Biochemist: The target is an archaeal HicB-like antitoxin domain-containing protein.

Target sequence: MELQLTAVLRKEDVGGYSSVCPELEVASQGETVDEAIENLKEATELYLEGAKELGVLNEKLSEAGIEIKEGCVRKSPVLTTPIHAVMPA

Starting nanobody, numbered sequentially along the chain: QVQLQESGGGLVQAGGSLRLSCAASGSSLSNYGVDWDRQAPGKQRELVATIAIGDATLYADSVKGRFTISRDNAKNTVYLQMNSLKPEDTAVYYCNAKLKRPSTGRQDYWGQGTQVTVSS

Computed backbone of the complex, before any changes:
Amino acid sequence: MELQLTAVLRKEDVGGYSSVCPELEVASQGETVDEAIENLKEATELYLEGAKELGVLNEKLSEAGIEIKEGCVRKSPVLTTPIHAVMPA
Amino acid sequence: QVQLQESGGGLVQAGGSLRLSCAASGSSLSNYGVDWDRQAPGKQRELVATIAIGDATLYADSVKGRFTISRDNAKNTVYLQMNSLKPEDTAVYYCNAKLKRPSTGRQDYWGQGTQVTVSS
């Protein structure tokens, strides 16, 4: 079963990229965008494995707003949209 | 590769507190998920708490509200604050740094452990 989650990336001043999964608050990094995404996926999978081992997987998914319906696909509660803000004079 | 050394264990009376430290060398712990596991005599090792690379935390139900895992990247150290200790918390406590990569899968690095004994 796959879980569709969000990756949010930031280019870092010191080089490379940071990445975060806002639903689970797991983070990672990489030298490239693709690397930061892949590392985040792996860190997230380790997190989910730990949650399962501790018997809290369903609890953590529920706290993240991730619904479990009929043992299948779940929707992330995270929405992204651009905003426009006026710079100060 | 990362090398881990636990410290802070000892003998404490029930209701007391201890703070365990897991100090790392050879690599930065900021790149790893870190677990605290424990093993009591004659029992299987059990996961107690984990802190993800992004500092998300998970706890076993038996320690929720009593134990707190934390990370100090500047000191390259992970801590387990143990409050309201019970005799059933008596065990050797191990830290484990973990990493998952597509080419190598999951890799685990273990410390040698520190003994915690809780007397009534």
């Amino acid at each position: 079963m796959e879980l569709q989650l969000t990756a949010v990336l930031r280019k870092e001043d010191v080089g490379g990229y940071s990445s975060v999964c806002p639903e689970l608050e797991v983070a990672s990094q990489g030298e490239t965008v693709d690397e930061a995404i892949e590392n985040l996926k792996e860190a997230t999978e380790l997190y989910l494995e730990g949650a399962k081992e501790l018997g809290v997987l369903n609890e953590k998914l529920s706290e993240a707003g991730i619904e479990i319906k009929e043992g299948c696909v779940r929707k992330s509660p995270v929405l992204t949209t651009p905003i426009h803000a006026v710079m100060p004079a | 590769q990362v090398q881990l050394q636990e410290s802070g264990g000892g003998l404490v009376q029930a209701g007391g507190s201890l703070r365990l430290s897991c100090a790392a060398s050879g690599s930065s712990l900021s790149n790893y998920g870190v677990d605290w596991d424990r093993q009591a005599p004659g029992k299987q090792r059990e996961l107690v708490a984990t802190i993800a690379i992004g500092d998300a935390t998970l706890y076993a139900d038996s320690v929720k509200g009593r134990f707190t895992i934390s990370r100090d990247n500047a000191k390259n150290t992970v801590y387990l604050q143990m409050n309201s200790l019970k005799p059933e918390d008596t065990a050797v406590y191990y830290c484990n740094a973990k990493l998952k990569r597509p080419s190598t899968g999951r890799q685990d690095y273990w410390g040698q452990g520190t003994q915690v004994t809780v007397s009534s």

Structural biologist: Every structure and outcome here comes from computation, with no measured affinity behind it.

Biochemist: What happens when nanobody Asn31, in CDR1, changes to Glu?

Structural biologist: The variant is favored by the calculation and becomes the parent sequence, the one to build on and compare against. Position 31 loses its hydrogen bond to target Gln29, and binder Arg101 loses its bonds to target Asn39 and Glu42. However, binder Ile53 gains a backbone hydrogen bond with target Ala27, so better seating against that strand may outweigh the losses.

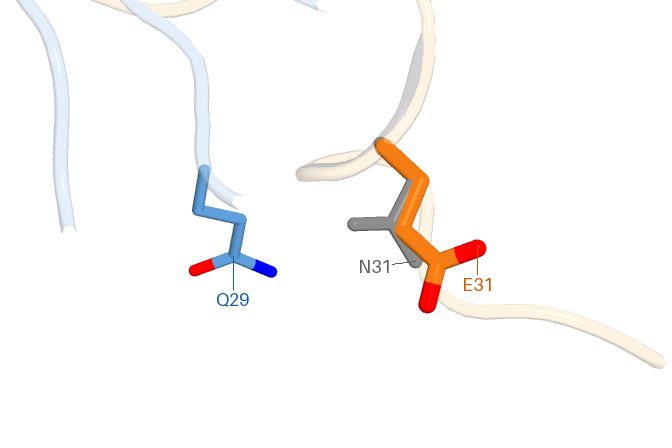
Asn31 to Glu near target Gln29, with the old side chain gray, the new one orange and target residues blue. Only one of the repeated predictions is pictured each time, with dashes for its possible hydrogen bonds; the text goes by what most predictions agree on, which may be fewer bonds.

Biochemist: And Ala56 to Pro, in CDR2?

Structural biologist: The modelled interaction gets stronger, and the mutation is kept. Alanine touches only target Tyr47, whereas proline also reaches Glu25 and Val26. Its ring probably fills space between the target's helix and strand while stiffening the loop.

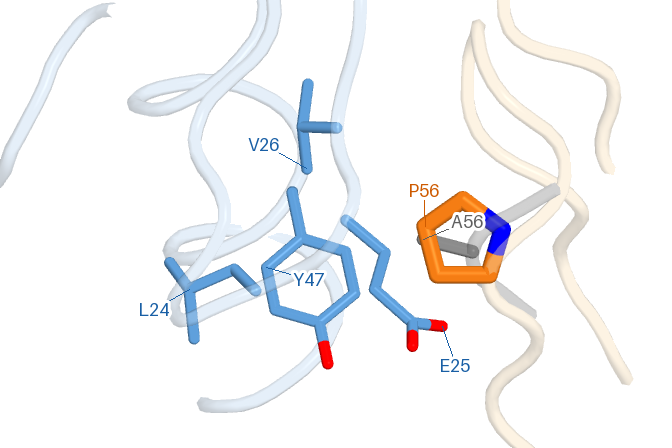
Ala56 to Pro, with target Leu24, Glu25, Val26 and Tyr47.

Biochemist: What about Arg101 to Asn together with Pro102 to Val, in CDR3?

Structural biologist: The prediction is about level, so the parent sequence stays. Asn101 meets target Asn39 as arginine does. Val102 keeps target Glu38 and trades contact with Glu42 for a backbone hydrogen bond to Asn39, while binder Lys100 and Arg106 lose touch with target Leu46. Gains and losses may cancel.

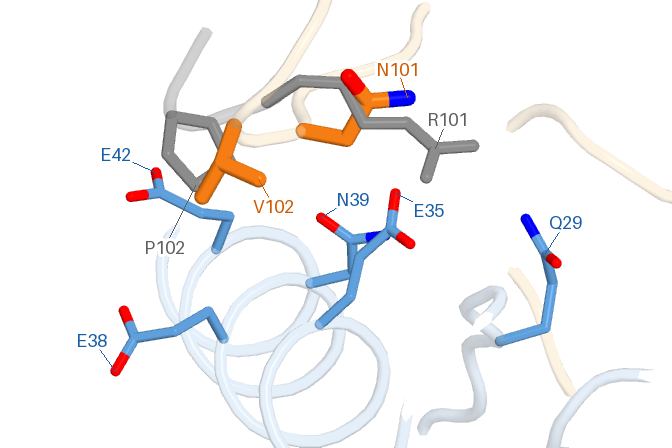
Arg101 to Asn and Pro102 to Val, with target Glu38, Asn39 and Glu42.

Biochemist: How does Ala52 to Thr fare in CDR2?

Structural biologist: It underperforms badly in silico and is dropped. Alanine only grazes target Tyr47, and the threonine variant has no reliably modelled binding position. A branched, polar side chain may fit poorly here, but there are no contacts to confirm that.

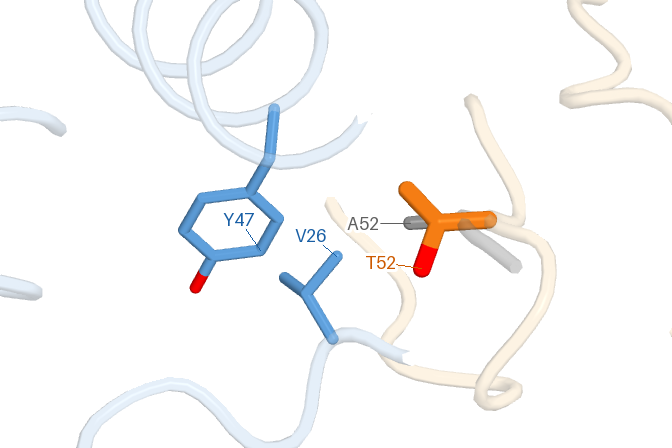
Ala52 to Thr, with target Val26 and Tyr47.

Biochemist: And Thr50 to Val, in the same loop?

Structural biologist: That comes out ahead in the prediction and joins the parent sequence. Both residues merely brush target Leu54, so contacts don't explain the gain. Replacing a hydroxyl with a methyl may suit the nonpolar neighbor.

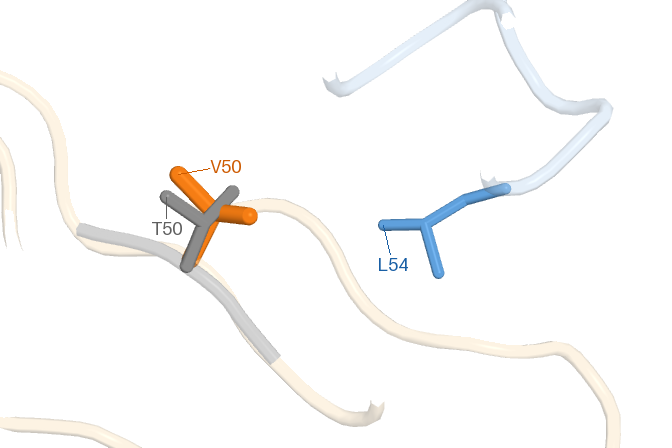
Thr50 to Val, with target Leu54.

Biochemist: What do Gly54 to Leu and Leu58 to Thr do together in CDR2?

Structural biologist: The pair is far inferior by the score and is discarded. In the parent sequence, Gly54 skims target Glu25 and Ala27, while Leu58 rests against target Tyr47, Gly50, Ala51 and Lys60. The variant cannot be placed with confidence. Crowding at 54 or lost hydrophobic surface at 58 could be responsible.

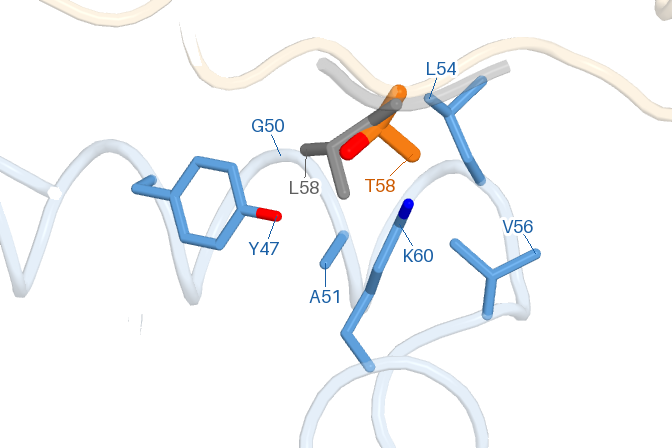
Leu58 to Thr, with target Tyr47, Gly50, Ala51 and Lys60.

Biochemist: What about Leu58 to Pro alone?

Structural biologist: The modelled interaction gets much weaker, so leucine stays. Proline touches target Tyr47 and Leu54 but gives up Gly50, Ala51 and Lys60, and is probably too short to cover this patch. Binder Val50 settles against target Leu54, while binder Ile53 loses its packing against target Ala27.

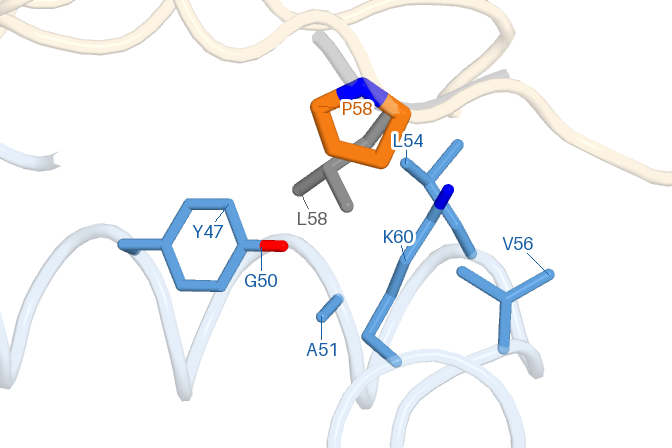
Leu58 to Pro, with target Tyr47, Gly50, Ala51, Leu54 and Lys60.

Biochemist: And Ala52 to Tyr?

Structural biologist: It is disfavored by the calculation and left out. Tyrosine adds target Leu46 to alanine's contact with Tyr47, and binder Leu58 gains target Leu54. Those additions don't explain the decline, though accommodating the ring may cost more than they return.

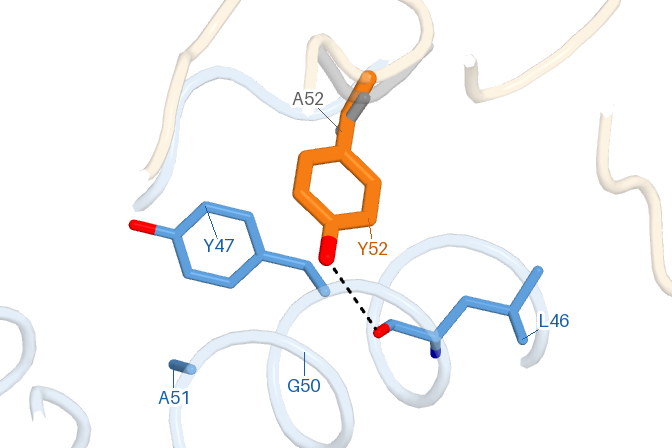
Ala52 to Tyr, with target Leu46, Tyr47, Gly50 and Ala51.

Biochemist: How does Pro56 to Phe compare?

Structural biologist: It comes out far behind in the prediction, and proline remains. No trustworthy arrangement of the complex emerges. The site among target Glu25, Val26 and Tyr47 may need proline's compactness, its rigidity or both.

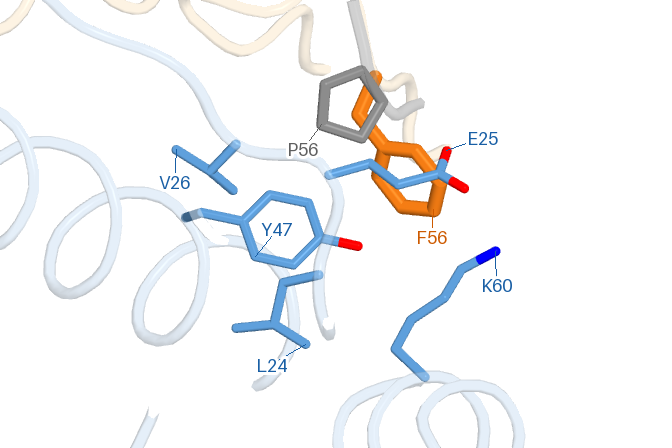
Pro56 to Phe, with target Glu25, Val26, Tyr47 and Lys60.

Biochemist: What does Lys100 to Arg do in CDR3?

Structural biologist: It roughly ties by the score, so lysine is retained. Both lie against target Glu42 and Leu46 and form salt bridges with Glu42 and Glu45. Arginine adds a bridge to target Glu49, perhaps worth little because water competes for surface charges.

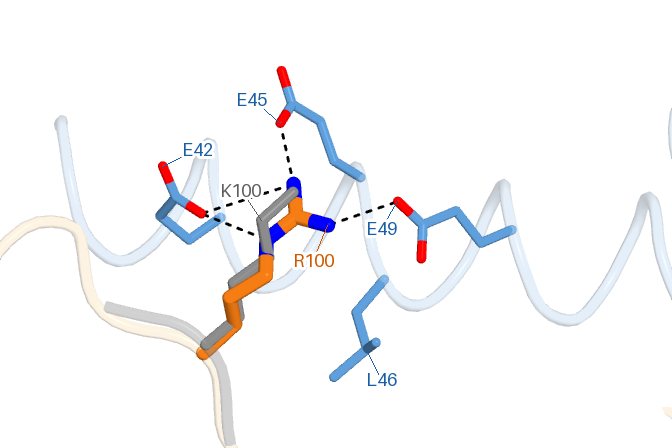
Lys100 to Arg, with target Glu42, Glu45, Leu46 and Glu49.

Biochemist: And Ala52 to Leu?

Structural biologist: The calculation strongly disfavors it, and it is set aside. Alanine sits against target Tyr47, but with leucine the nanobody's placement is uncertain. Since leucine is nonpolar too, limited room seems a likelier problem at 52 than polarity.

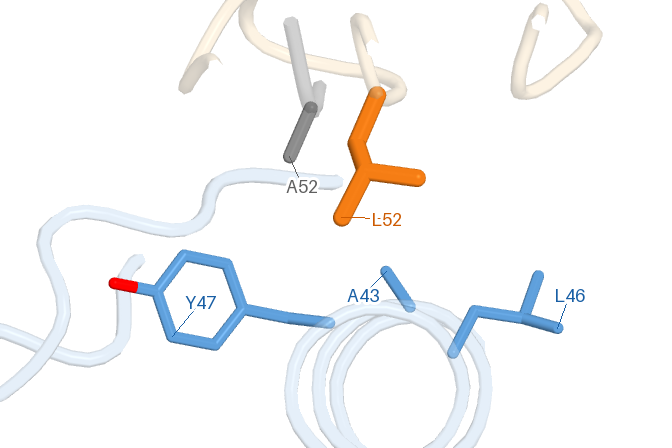
Ala52 to Leu, with target Ala43, Leu46 and Tyr47.

Biochemist: What about its neighbor, Ile53 to Val?

Structural biologist: The modelled interaction is essentially unchanged, and the parent sequence stands. Both residues touch target Ala27 and make the same backbone hydrogen bond with it, suggesting that isoleucine's extra carbon contributes little.

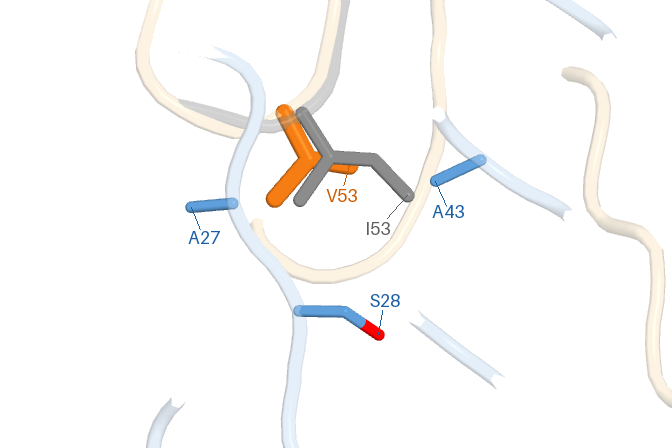
Ile53 to Val, with target Ala27, Ser28 and Ala43.

Biochemist: How does Leu58 to Ile turn out?

Structural biologist: It underperforms in silico and isn't kept. Isoleucine holds target Tyr47, Ala51 and Lys60 but exchanges Gly50 for Leu54, and binder Thr57 gains a backbone hydrogen bond to target Lys60. Leucine's branching, farther from the backbone, may match this helix surface better.

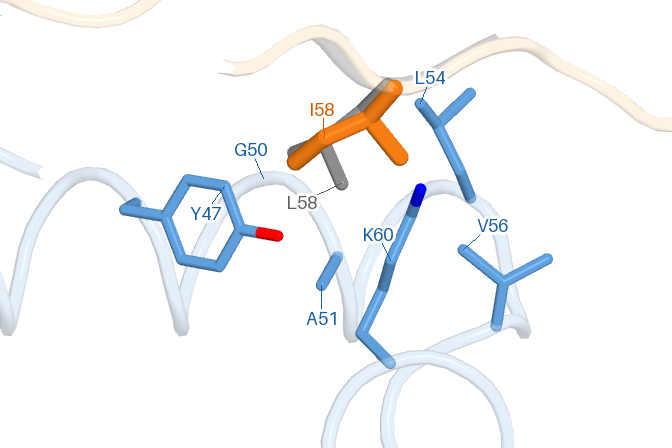
Leu58 to Ile, with target Tyr47, Gly50, Ala51, Leu54 and Lys60.

Biochemist: And Gly33 to Leu in CDR1, combined with Ile53 to Pro?

Structural biologist: This variant is superior by the score, and both mutations enter the parent sequence. Gly33 has no stable contact, whereas Leu33 reaches target Leu46 and Tyr47. Pro53 loses the packing against target Ala27 but preserves the backbone hydrogen bond. Covering the helix's hydrophobic face is a plausible cause, though neither mutation can be credited separately.

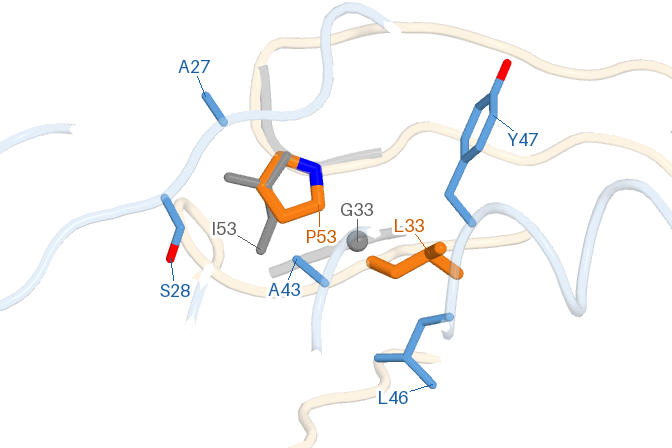
Gly33 to Leu and Ile53 to Pro, with target Ala27, Leu46 and Tyr47.

Biochemist: What happens with Leu58 to Phe?

Structural biologist: It comes out behind in the prediction, so leucine stays. The ring keeps leucine's partners and adds target Leu54 and Val56, while binder Thr57 gains a backbone hydrogen bond to target Lys60. But binder Leu33 loses target Tyr47, hinting that the bulk disturbs the fit nearby.

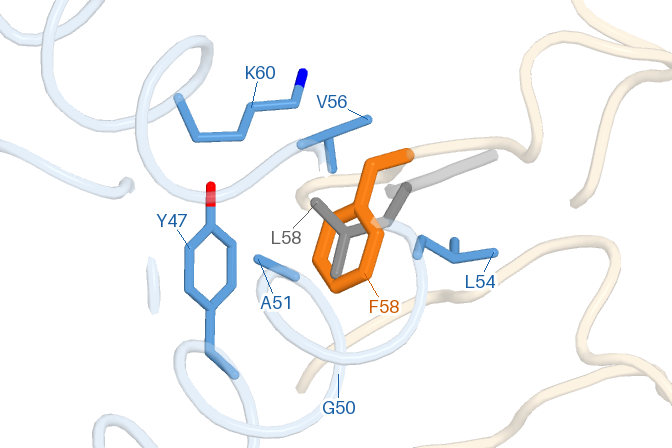
Leu58 to Phe, with target Tyr47, Leu54, Val56 and Lys60.

Biochemist: And Ala52 to Trp?

Structural biologist: It is heavily disfavored by the calculation and dropped. The model finds no dependable binding geometry. Tryptophan probably overfills the space where alanine meets target Tyr47, although size alone can't explain why tyrosine is less damaging than threonine or leucine.

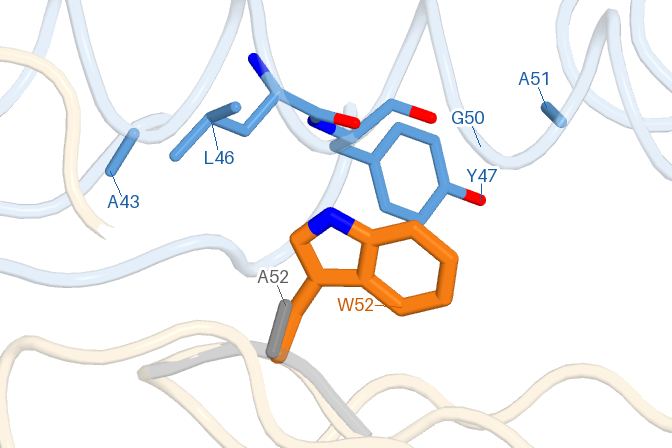
Ala52 to Trp, with target Ala43, Leu46, Tyr47, Gly50 and Ala51.

Biochemist: What about Pro56 to Arg with Arg106 to Val in CDR3?

Structural biologist: The modelled interaction gets far weaker, and neither is adopted. Arg56 forms salt bridges with target Glu25 and Glu63 and a hydrogen bond to Tyr47, but loses Val26 and approaches the positively charged Lys60. Val106 forfeits the salt bridge to target Glu49, while binder Leu58 gains target Leu54. Either mutation could contribute to the decline.

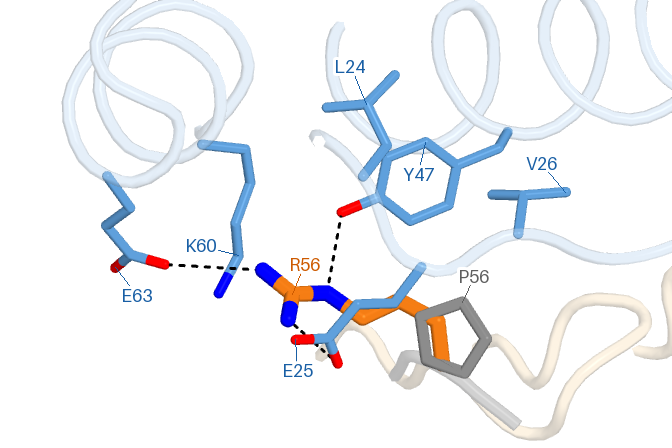
Pro56 to Arg, with target Glu25, Val26, Tyr47, Lys60 and Glu63.

Biochemist: And Pro56 to Arg with Arg101 to Tyr?

Structural biologist: That also falls far behind in the prediction, leaving the parent sequence intact. Arg56 makes the same contacts as before, and Tyr101 loses touch with target Asn39. Arg56 is the shared suspect, perhaps through charge repulsion and lost rigidity, but it never appears alone.

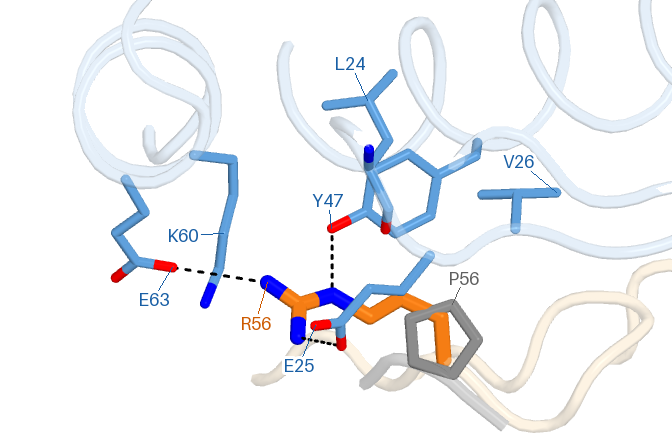
Pro56 to Arg, beside target Leu24, Glu25, Val26, Tyr47, Lys60 and Glu63.

Biochemist: Which design is best overall?

Structural biologist: The one carrying Asn31 to Glu, Gly33 to Leu, Thr50 to Val, Ile53 to Pro and Ala56 to Pro. It far outperforms the starting nanobody in silico, and its interface is confidently predicted.

Final sequence: QVQLQESGGGLVQAGGSLRLSCAASGSSLSEYLVDWDRQAPGKQRELVAVIAPGDPTLYADSVKGRFTISRDNAKNTVYLQMNSLKPEDTAVYYCNAKLKRPSTGRQDYWGQGTQVTVSS

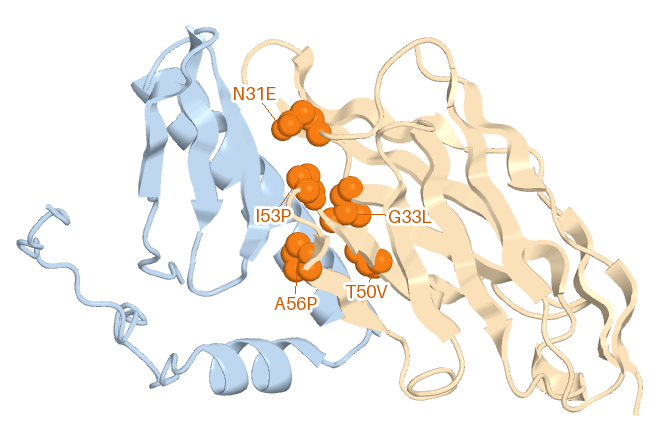
The final complex, with the target pale blue, the binder pale orange and side chains that differ from the start as orange spheres.

Biochemist: So what does this target want from a binder?

Structural biologist: The predictions favor closely fitted nonpolar side chains around target Tyr47: leucine at binder positions 33 and 58, a small alanine at 52 and a compact proline at 56. Nearby, they favor valine over threonine at 50 and retain a backbone hydrogen bond from 53 to target Ala27, which isoleucine, valine and proline all allow. Binder Glu31 is preferred to asparagine and ends up against target Gln29.

Positive binder side chains meet the acidic surface in the final model: Lys100 pairs with target Glu42 and Glu45, Arg106 with target Glu49, and Lys64 with target Glu59. The predictions argue against enlarging binder Ala52, replacing Pro56 with a bulky residue or reshaping Leu58. Extra contacts and salt bridges bring no reliable predicted gain, and fit appears to matter more.